# Antibody Fv variants against a ribbon-helix-helix DNA binding domain protein

The target is a ribbon-helix-helix DNA binding domain protein, or one domain of it, and the binder is an antibody Fv. All structures and binding effects described here come from computation rather than experiment.

Target sequence: MVTEGPEIIGREILRLDAEVQRDGDRMGKARRKEVATRREALVWALHAALTGDRTKTPGTEVETFLGALRASDGPA

Starting design: VH: QVQLVQSGAEVKKPGASVKVSCKASGYAFGFYEMHWVRQAPGQGLEWMGYIWPSANYPKYNEKFKGKATMTSDTSASTAYMELSSLRSDDTAVYYCARPPNFTDDYFAYWGQGTTVTVSS VL: DIVMTQSPSTLSASVGDRVTITCKASQSISDELAWYQQKPGKAPKLLISDASSLQSGVPSRFSGSGSGTEFTLTISSLQPDDFATYFCQQYYSTPFTFGQGTKLEIK

Backbone model:
């Protein structure tokens, strides 16, 4: 499996989402804002890596890529 | 640009359920919280909760826990709010709303509102 | 829950007047307060965030001030388009809460 920059960024986004899903009820305001801020920066970075365009709002290309990463983690 | 288009008005009897939709366009739907705010006739605004779609994580105002269920379908860029066991005091306009930035908890973008009327 | 109390509930004014609407929080909310304008049959429109930051496209006659527990929205010279209901909202802690509204009417 070739590990690429977009894959690394995408997996960190998924890790942050999993933290929210697991710990959201126990997360304080500061941690929630930190997670949100890091996630937003990573989404924009992934968008730029996938499209080469920093000026357009991240869209379905990011969501499609993350969906593919979730699927590649396998049914195991 | 950013648009939030909600489903049409609903008239329901007490005890029924209703599911309001909010279809988003113009941004990466999964990466912004979608909030729900209600306004009873002639009344002020009341925050109901939000969903963080990519994390599949809803956060509810305690007042609406058990009444509202917030979900989303990222492939359809649509957020949903289901209200169960409807009563006449659930009659209100229900808005979906999104912050300007992911880190904000105030609302720059609003749907047009969905009127839910509960009458016997 | 943080209770947001607006005053006055109704305000009558004439075009050209300077008007001030206040919002008081039941505990400190720092500067985490927004102001909205709502016209009948329409969704609220965001005017101000962070107590004093004017949103893009909002006329400069609108201004906000305050921190902690007391906040004001000021319209320096009232225009016909400004007759509406105004709400404050705290976003310091969940549940996020709104003031009960101030209806600004033509005199």
């Amino acid at each position: 499996m070739v590990t690429e920059g977009p894959e690394i960024i995408g997996r960190e986004i998924l890790r942050l989402d999993a933290e929210v899903q697991r710990d959201g009820d126990r997360m304080g305001k500061a941690r929630r804002k930190e997670v949100a801020t890091r996630r937003e920066a990573l989404v924009w970075a992934l968008h730029a890596a996938l499209t080469g365009d920093r000026t357009k709002t991240p869209g379905t290309e990011v969501e499609t890529f993350l969906g593919a990463l979730r699927a590649s983690d396998g049914p195991a | 640009q950013v648009q939030l288009v909600q489903s049409g008005a609903e008239v329901k009897k007490p005890g029924a359920s209703v599911k309001v939709s909010c279809k988003a366009s113009g941004y990466a739907f999964g990466f912004y919280e979608m909030h729900w705010v209600r306004q009873a006739p002639g009344q002020g605004l009341e925050w109901m909760g939000y969903i963080w779609p990519s994390a599949n994580y809803p956060k509810y105002n305690e007042k609406f826990k058990g009444k509202a269920t917030m979900t989303s379908d990222t492939s359809a860029s649509t957020a949903y709010m289901e209200l169960s066991s409807l009563r006449s005091d659930d009659t209100a306009v229900y808005y979906c709303a999104r912050p300007p930035n992911f880190t904000d908890d105030y609302f720059a973008y609003w749907g047009q509102g969905t009127t839910v009327t509960v009458s016997s | 829950d943080i209770v947001m109390t607006q005053s006055p509930s109704t305000l009558s004014a004439s075009v050209g007047d300077r008007v001030t609407i206040t919002c008081k929080a039941s505990q400190s909310i720092s500067d985490e307060l927004a102001w909205y304008q709502q016209k009948p049959g329409k969704a609220p429109k965001l005017l101000i965030s962070d107590a004093s930051s004017l949103q893009s496209g909002v006329p400069s006659r609108f201004s906000g001030s305050g921190s902690g527990t007391e906040f004001t929205l000021t319209i320096s010279s009232l225009q016909p388009d400004d007759f509406a209901t105004y709400f404050c909202q705290q976003y310091y802690s969940t549940p996020f809460t709104f003031g009960q509204g101030t209806k600004l009417e033509i005199k």

Numbering is sequential along each chain, not an antibody scheme, and binder residues are labelled heavy or light.

The starting design sits mainly on the target's helices. In CDR-H1, heavy Phe31 lies among target Arg39, Val43, Val62, Glu63 and Leu66. In CDR-H2, heavy Trp52, Ala55 and Tyr57 surround target Val20. In CDR-H3, heavy Phe102 rests on target Ala36, Arg39 and Glu40. Light Glu32 and Tyr92 both engage target Lys29.

## Round 1

The predicted binding call for heavy p.Phe31Ile/p.Ala55His/p.Asn56Ser is a large loss against the starting design. The variant cannot be placed reliably. Two edits alter established packing, at heavy 31 and 55, while heavy Asn56 only grazed target Gln21. No single edit can take the blame.

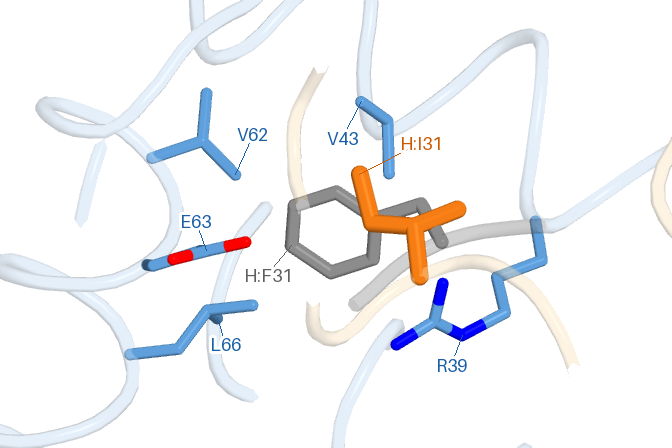
Heavy p.Phe31Ile, with the old side chain gray, the new one orange, and target Arg39, Val43, Val62, Glu63 and Leu66 blue. The close-ups each come from a single predicted structure, whose polar contacts are dashed; the description keeps to bonds found in a majority of the models.

## Round 2

Heavy p.Gly30Ser is predicted to make binding neither tighter nor looser. Serine keeps the backbone hydrogen bond to target Glu63 and adds one from its hydroxyl, while heavy Phe102 loses contact with target Arg39. These changes may offset each other, and the starting design stays.

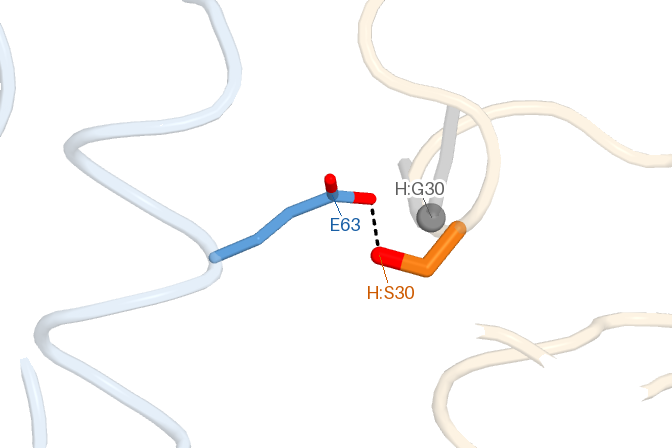
Heavy p.Gly30Ser beside target Glu63.

## Round 3

In the heavy p.Tyr32Val/p.Tyr57Trp/p.Asn101Tyr variant, the modelled hold on the target is weaker. No dependable pose emerges. Heavy Tyr32 and Asn101 had little target contact, whereas heavy Tyr57 lay against target Val20 and hydrogen-bonded to Gly24 and Asp25. Losing its hydroxyl is a plausible cause, though not an isolated one.

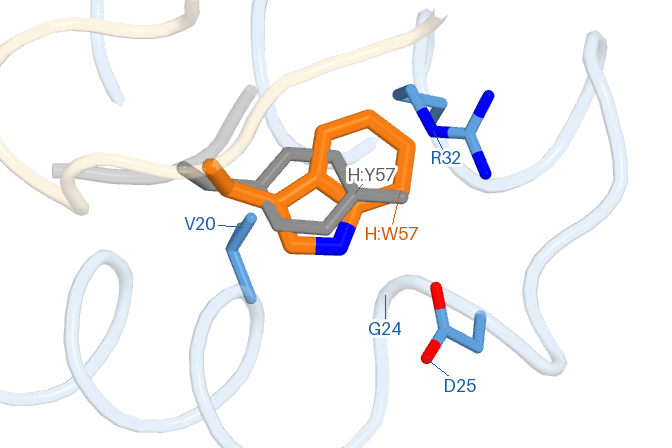
Heavy p.Tyr57Trp with target Val20, Gly24, Asp25 and Arg32.

## Round 4

For light p.Tyr92Asp, the call is that predicted binding is up. Tyrosine offered target Lys29 only a backbone hydrogen bond; aspartate keeps it and adds a salt bridge, suggesting that this lysine welcomes a second acidic partner. Elsewhere, heavy Phe31 gains a backbone hydrogen bond to target Arg39, and heavy Phe102 reaches target Val43. The edit is carried forward.

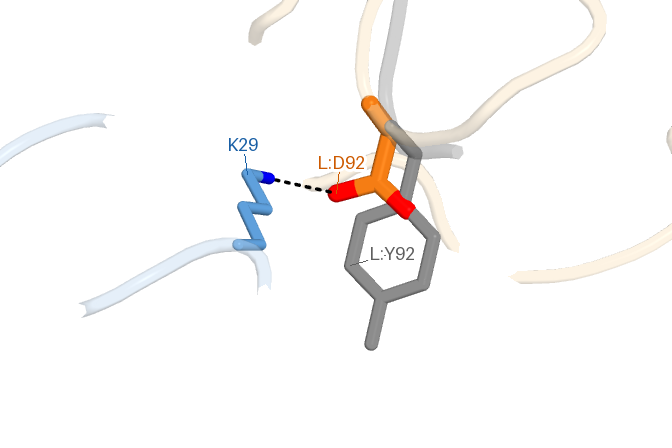
Light p.Tyr92Asp beside target Lys29.

## Round 5

After heavy p.Phe102Pro, computed binding is better than that of the best design so far. Phenylalanine touched target Arg39, Glu40 and Val43, but proline retains only Glu40, while heavy Trp52 gains target Val35. The contacts do not readily explain the gain; proline may favor a useful loop shape. The edit is kept.

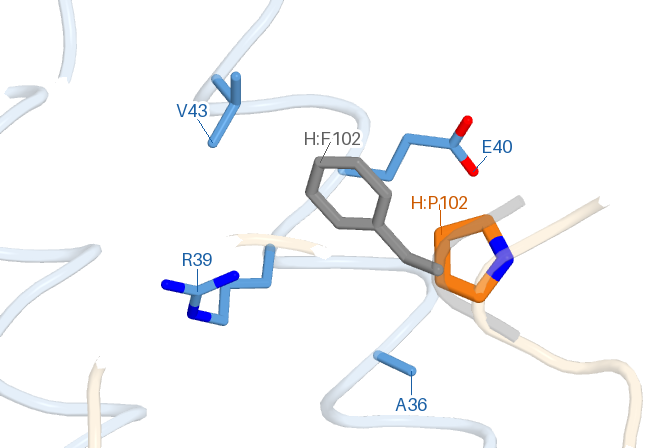
Heavy p.Phe102Pro with target Ala36, Arg39, Glu40 and Val43.

## Round 6

Heavy p.Ala55Ser is a large loss for predicted binding. Serine sits against target Asp17 and Val20 as alanine did, but gains no hydrogen bond to them, so it may be burying an unsatisfied hydroxyl. Heavy Phe31 also loses contact with target Glu63 and Leu66. Alanine stays.

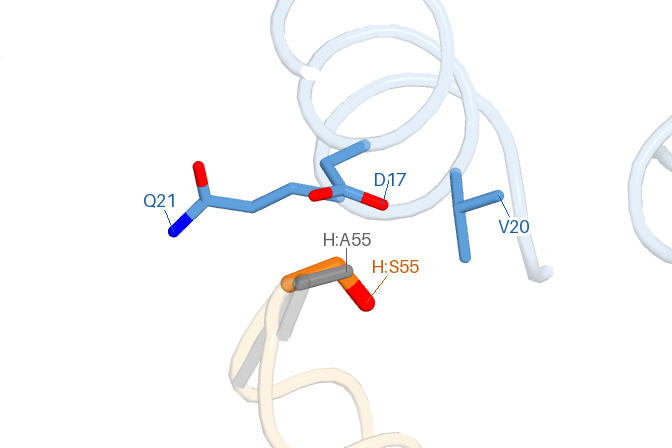
Heavy p.Ala55Ser with target Asp17, Val20 and Gln21.

## Round 7

The computed call for heavy p.Ala55Asp is a large loss of binding. The pose changes: aspartate leaves target Asp17 and Val20, forms a salt bridge with target Arg32 and leans on Arg39. Repulsion from target Asp17 probably disfavors the original placement, and the new ion pair does not compensate.

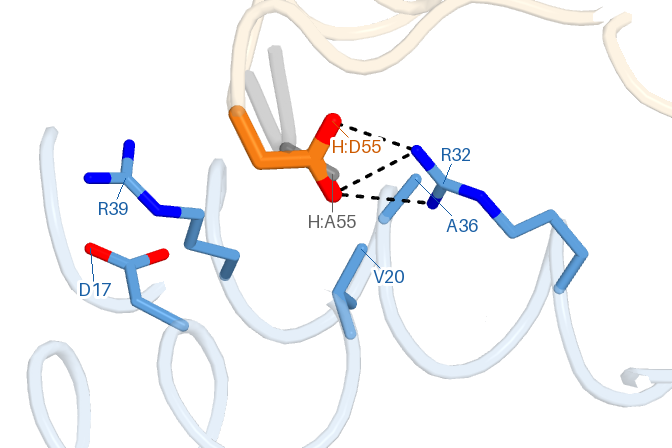
Heavy p.Ala55Asp, with the old binder laid onto the new pose, near target Asp17, Val20, Arg32, Ala36 and Arg39.

## Round 8

Heavy p.Tyr57Trp/p.Thr103Asn with light p.Glu32Ser is expected to give a far looser binder than the best design so far. Its placement is uncertain. The edits remove the hydroxyl of heavy Tyr57, replace the threonine lying on target Ala36 and Thr37, and take away an acidic partner of target Lys29. Any of these could contribute.

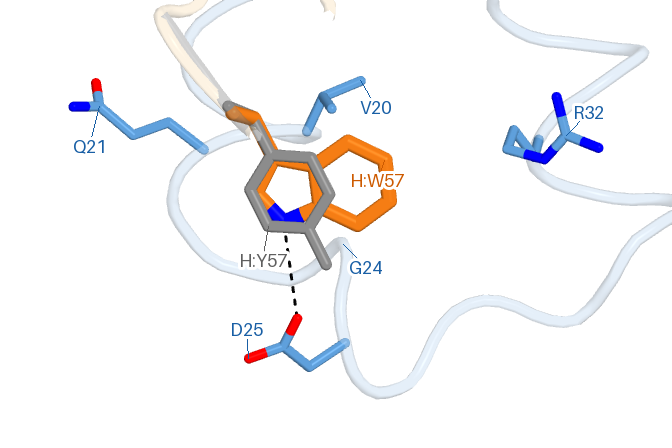
Heavy p.Tyr57Trp with target Val20, Gln21, Gly24, Asp25 and Arg32.

## Round 9

With heavy p.Tyr27Val/p.Tyr57Ser and light p.Asp92Trp, the predicted hold on the target is much weaker. Without a trustworthy pose, only the old contacts offer clues. Heavy Tyr27 merely brushed target Pro58, so the lost ring at heavy 57 and the lost charge at light 92 are likelier causes.

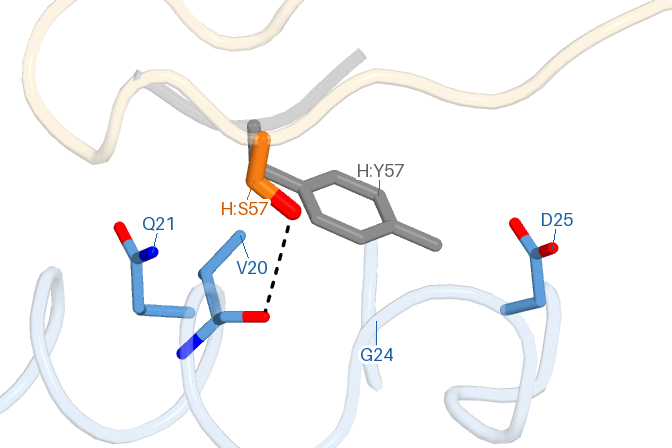
Heavy p.Tyr57Ser with target Val20, Gln21, Gly24 and Asp25.

## Round 10

For heavy p.Gly30Ser/p.Trp52Tyr/p.Pro58Arg, modelled binding is up. Heavy Tyr52 trades tryptophan's contacts with target Val20, Val35 and Ala36 for a hydrogen bond to Arg39, against which it still lies. Heavy Ser30 adds a side-chain hydrogen bond to target Glu63 but drops a backbone bond to Arg39. Heavy Arg58 just reaches target Asp25, where proline had no steady contact.

Heavy Glu33 and Tyr50 let go of target Arg32, and heavy Ala28 loses its backbone bond to target Pro58. The serine was neutral alone in an earlier background, which points tentatively to the tyrosine, but the credit belongs to the set. All three edits are carried forward.

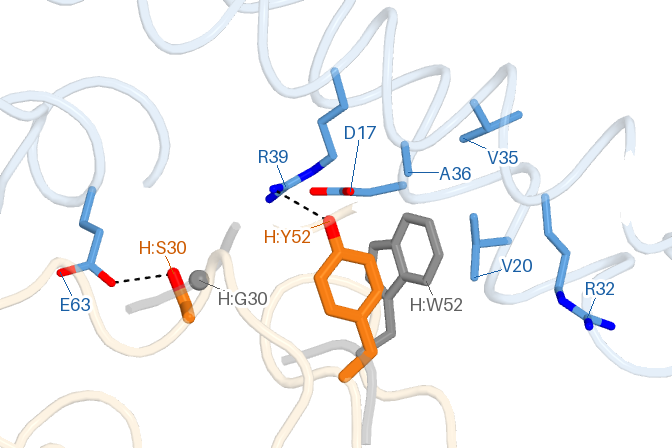
Heavy p.Trp52Tyr/p.Gly30Ser with target Asp17, Val20, Arg32, Val35, Ala36, Arg39 and Glu63.

## Round 11

Predicted binding after heavy p.Tyr57His is worse than that of the best design so far. Histidine still touches target Val20 and Gly24 and hydrogen-bonds to Asp25, but the bonds to the backbone of Gly24 and Asp25 disappear. The shorter side chain probably cannot reach them. A restored salt bridge between heavy Glu33 and target Arg32 does not make up the difference.

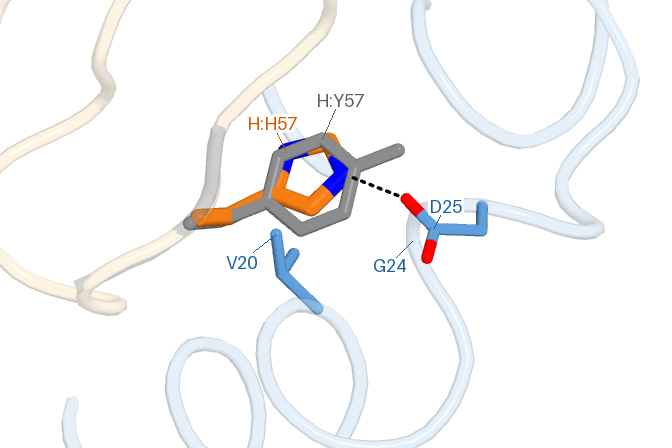
Heavy p.Tyr57His with target Val20, Gly24 and Asp25.

## Round 12

Heavy p.Pro102Phe is a gain for computed binding. Where proline touched only target Glu40, the ring covers Ala36, Arg39, Glu40 and Val43. Heavy Tyr52 now settles against target Asp17 and Val20, and heavy Phe31 gains a backbone bond to target Arg39, although heavy Thr103 and Asp105 lose their bonds to target Lys33.

This reverses round 5, so the preference at heavy 102 appears to depend on the round 10 edits, perhaps because heavy 52 and 102 share target Arg39. Phenylalanine is kept.

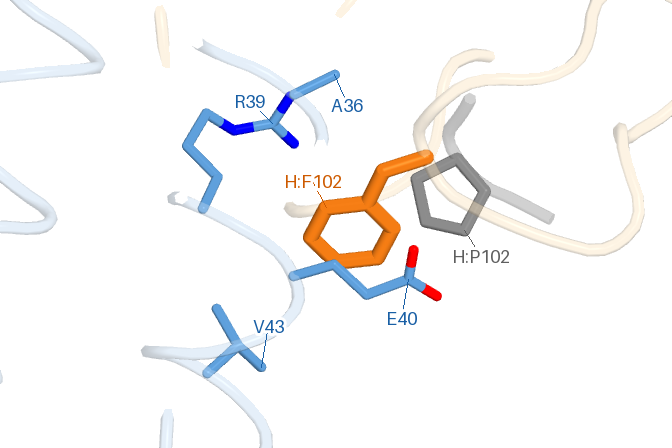
Heavy p.Pro102Phe with target Ala36, Arg39, Glu40 and Val43.

## Round 13

The predicted call for heavy p.Ala28Ser/p.Tyr52Trp/p.Asn101Pro is a large loss of binding. Tryptophan lacks tyrosine's hydrogen bonds to target Asp17 and Arg39, and heavy Phe102 comes away from target Ala36, Arg39 and Val43. Crowding by tryptophan could be responsible, as could a loop change from heavy Pro101, which like asparagine hardly meets target Glu40. New hydrogen bonds, from heavy Ser28 to target Glu63 and heavy Tyr32 to target Glu40, do not rescue the variant.

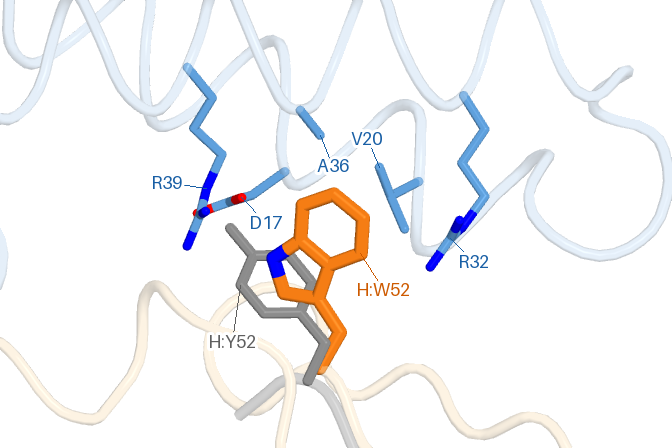
Heavy p.Tyr52Trp with target Asp17, Val20, Arg32, Ala36 and Arg39.

## Round 14

Heavy p.Ser54Gly/p.Asn56Gln/p.Thr103Val is expected to leave binding about as tight as before. Glycine gives up the hydrogen bond to target Asp17, glutamine remains marginal at target Gln21, and valine adds target Lys33 to threonine's contacts. Heavy Tyr52 and Phe102 each lose a little packing. The effects may be small or may cancel, and the edits are not kept.

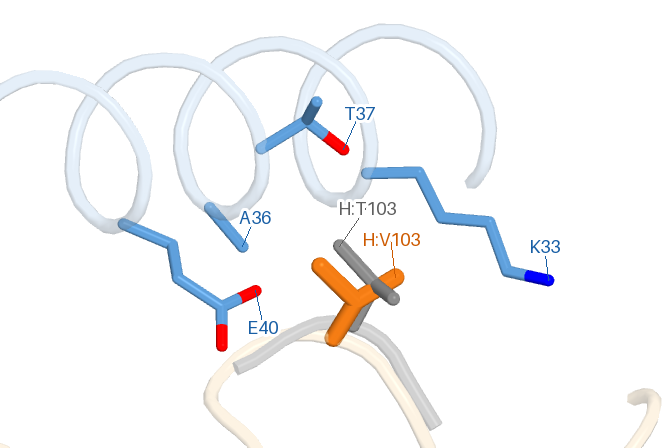
Heavy p.Thr103Val with target Lys33, Ala36, Thr37 and Glu40.

## Round 15

In the heavy p.Tyr57Ser variant, the modelled hold on the target is far weaker. Serine only skims target Val20 and loses all of tyrosine's hydrogen bonds to Gly24 and Asp25. Elsewhere, contacts with target Arg32 and Lys33 rearrange. Histidine's milder loss suggests that the ring matters as well as the hydroxyl's reach.

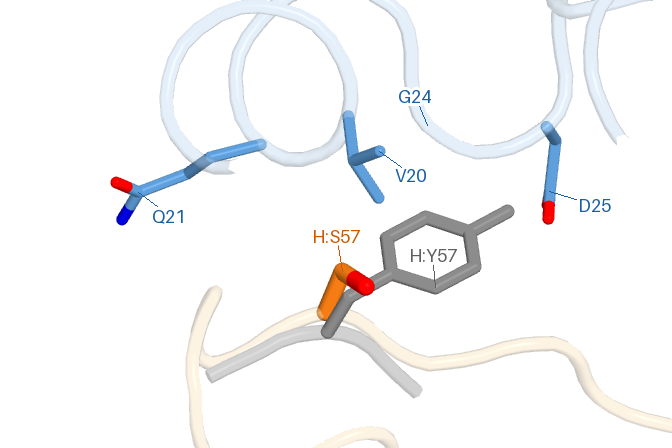
Heavy p.Tyr57Ser beside target Val20, Gln21, Gly24 and Asp25.

## Round 16

For heavy p.Phe102Gln, predicted binding is down. Glutamine hydrogen-bonds to target Arg39 and, through its backbone, to Glu40, but gives up the ring's packing against Ala36, Arg39 and Val43. Heavy Tyr52 also loses target Val20. In this background, nonpolar coverage seems worth more than the added polar bonds.

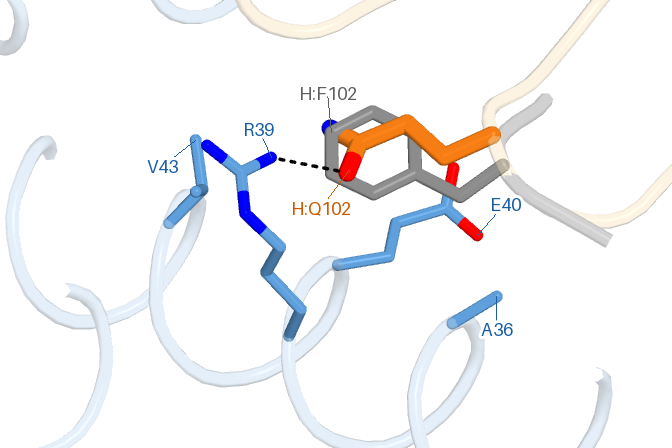
Heavy p.Phe102Gln with target Ala36, Arg39, Glu40 and Val43.

## Round 17

Computed binding after heavy p.Thr103Gln is on par with that of the best design so far. Glutamine exchanges packing against target Ala36 and Thr37 for a hydrogen bond to Thr37, and heavy Glu33 pairs with target Arg32 again. The position appears tolerant, and threonine stays.

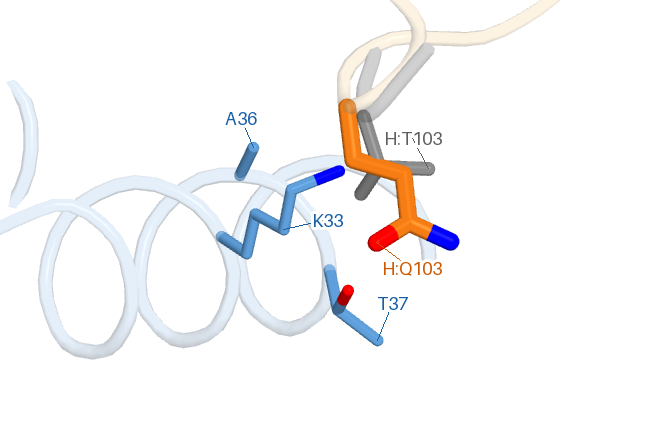
Heavy p.Thr103Gln with target Lys33, Ala36 and Thr37.

## The best design and what the target favors

The best design overall is that of round 12, carrying heavy p.Gly30Ser/p.Trp52Tyr/p.Pro58Arg and light p.Tyr92Asp. It is predicted to bind far better than the start, with a confidently modelled interface.

Final design: VH: QVQLVQSGAEVKKPGASVKVSCKASGYAFSFYEMHWVRQAPGQGLEWMGYIYPSANYRKYNEKFKGKATMTSDTSASTAYMELSSLRSDDTAVYYCARPPNFTDDYFAYWGQGTTVTVSS VL: DIVMTQSPSTLSASVGDRVTITCKASQSISDELAWYQQKPGKAPKLLISDASSLQSGVPSRFSGSGSGTEFTLTISSLQPDDFATYFCQQYDSTPFTFGQGTKLEIK

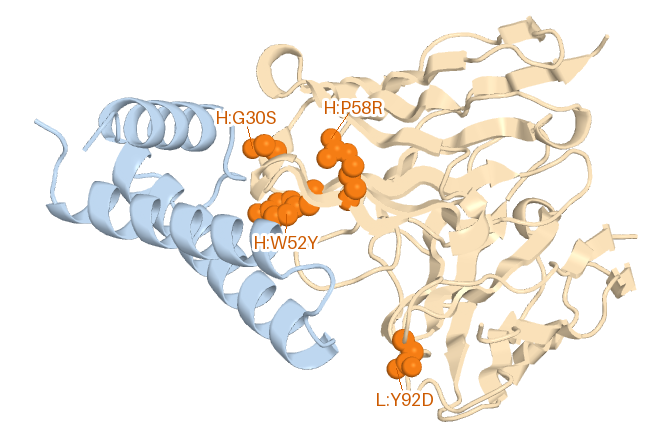
The whole final complex, with the target pale blue, the binder pale orange and side chains that differ from the start as orange spheres.

The predictions favor an interface carried by heavy-chain aromatics. Heavy 57 prefers tyrosine, whose ring meets target Val20 while its hydroxyl reaches the Gly24–Asp25 loop. Heavy Phe31 covers target Val43, Val62 and Leu66, though it is never edited alone. Heavy Tyr52, bonded to target Asp17 and Arg39, goes well with heavy Phe102; in the earlier background containing heavy Trp52, proline is preferred at 102.

Around this core, the models favor a small nonpolar residue at heavy 55 and an acid at light 92, joining light Glu32 at target Lys29. Heavy 30 and 103 allow some variation. The predictions argue against polar or acidic residues at heavy 55, shorter side chains at heavy 57, and trading the ring at heavy 102 for a polar amide.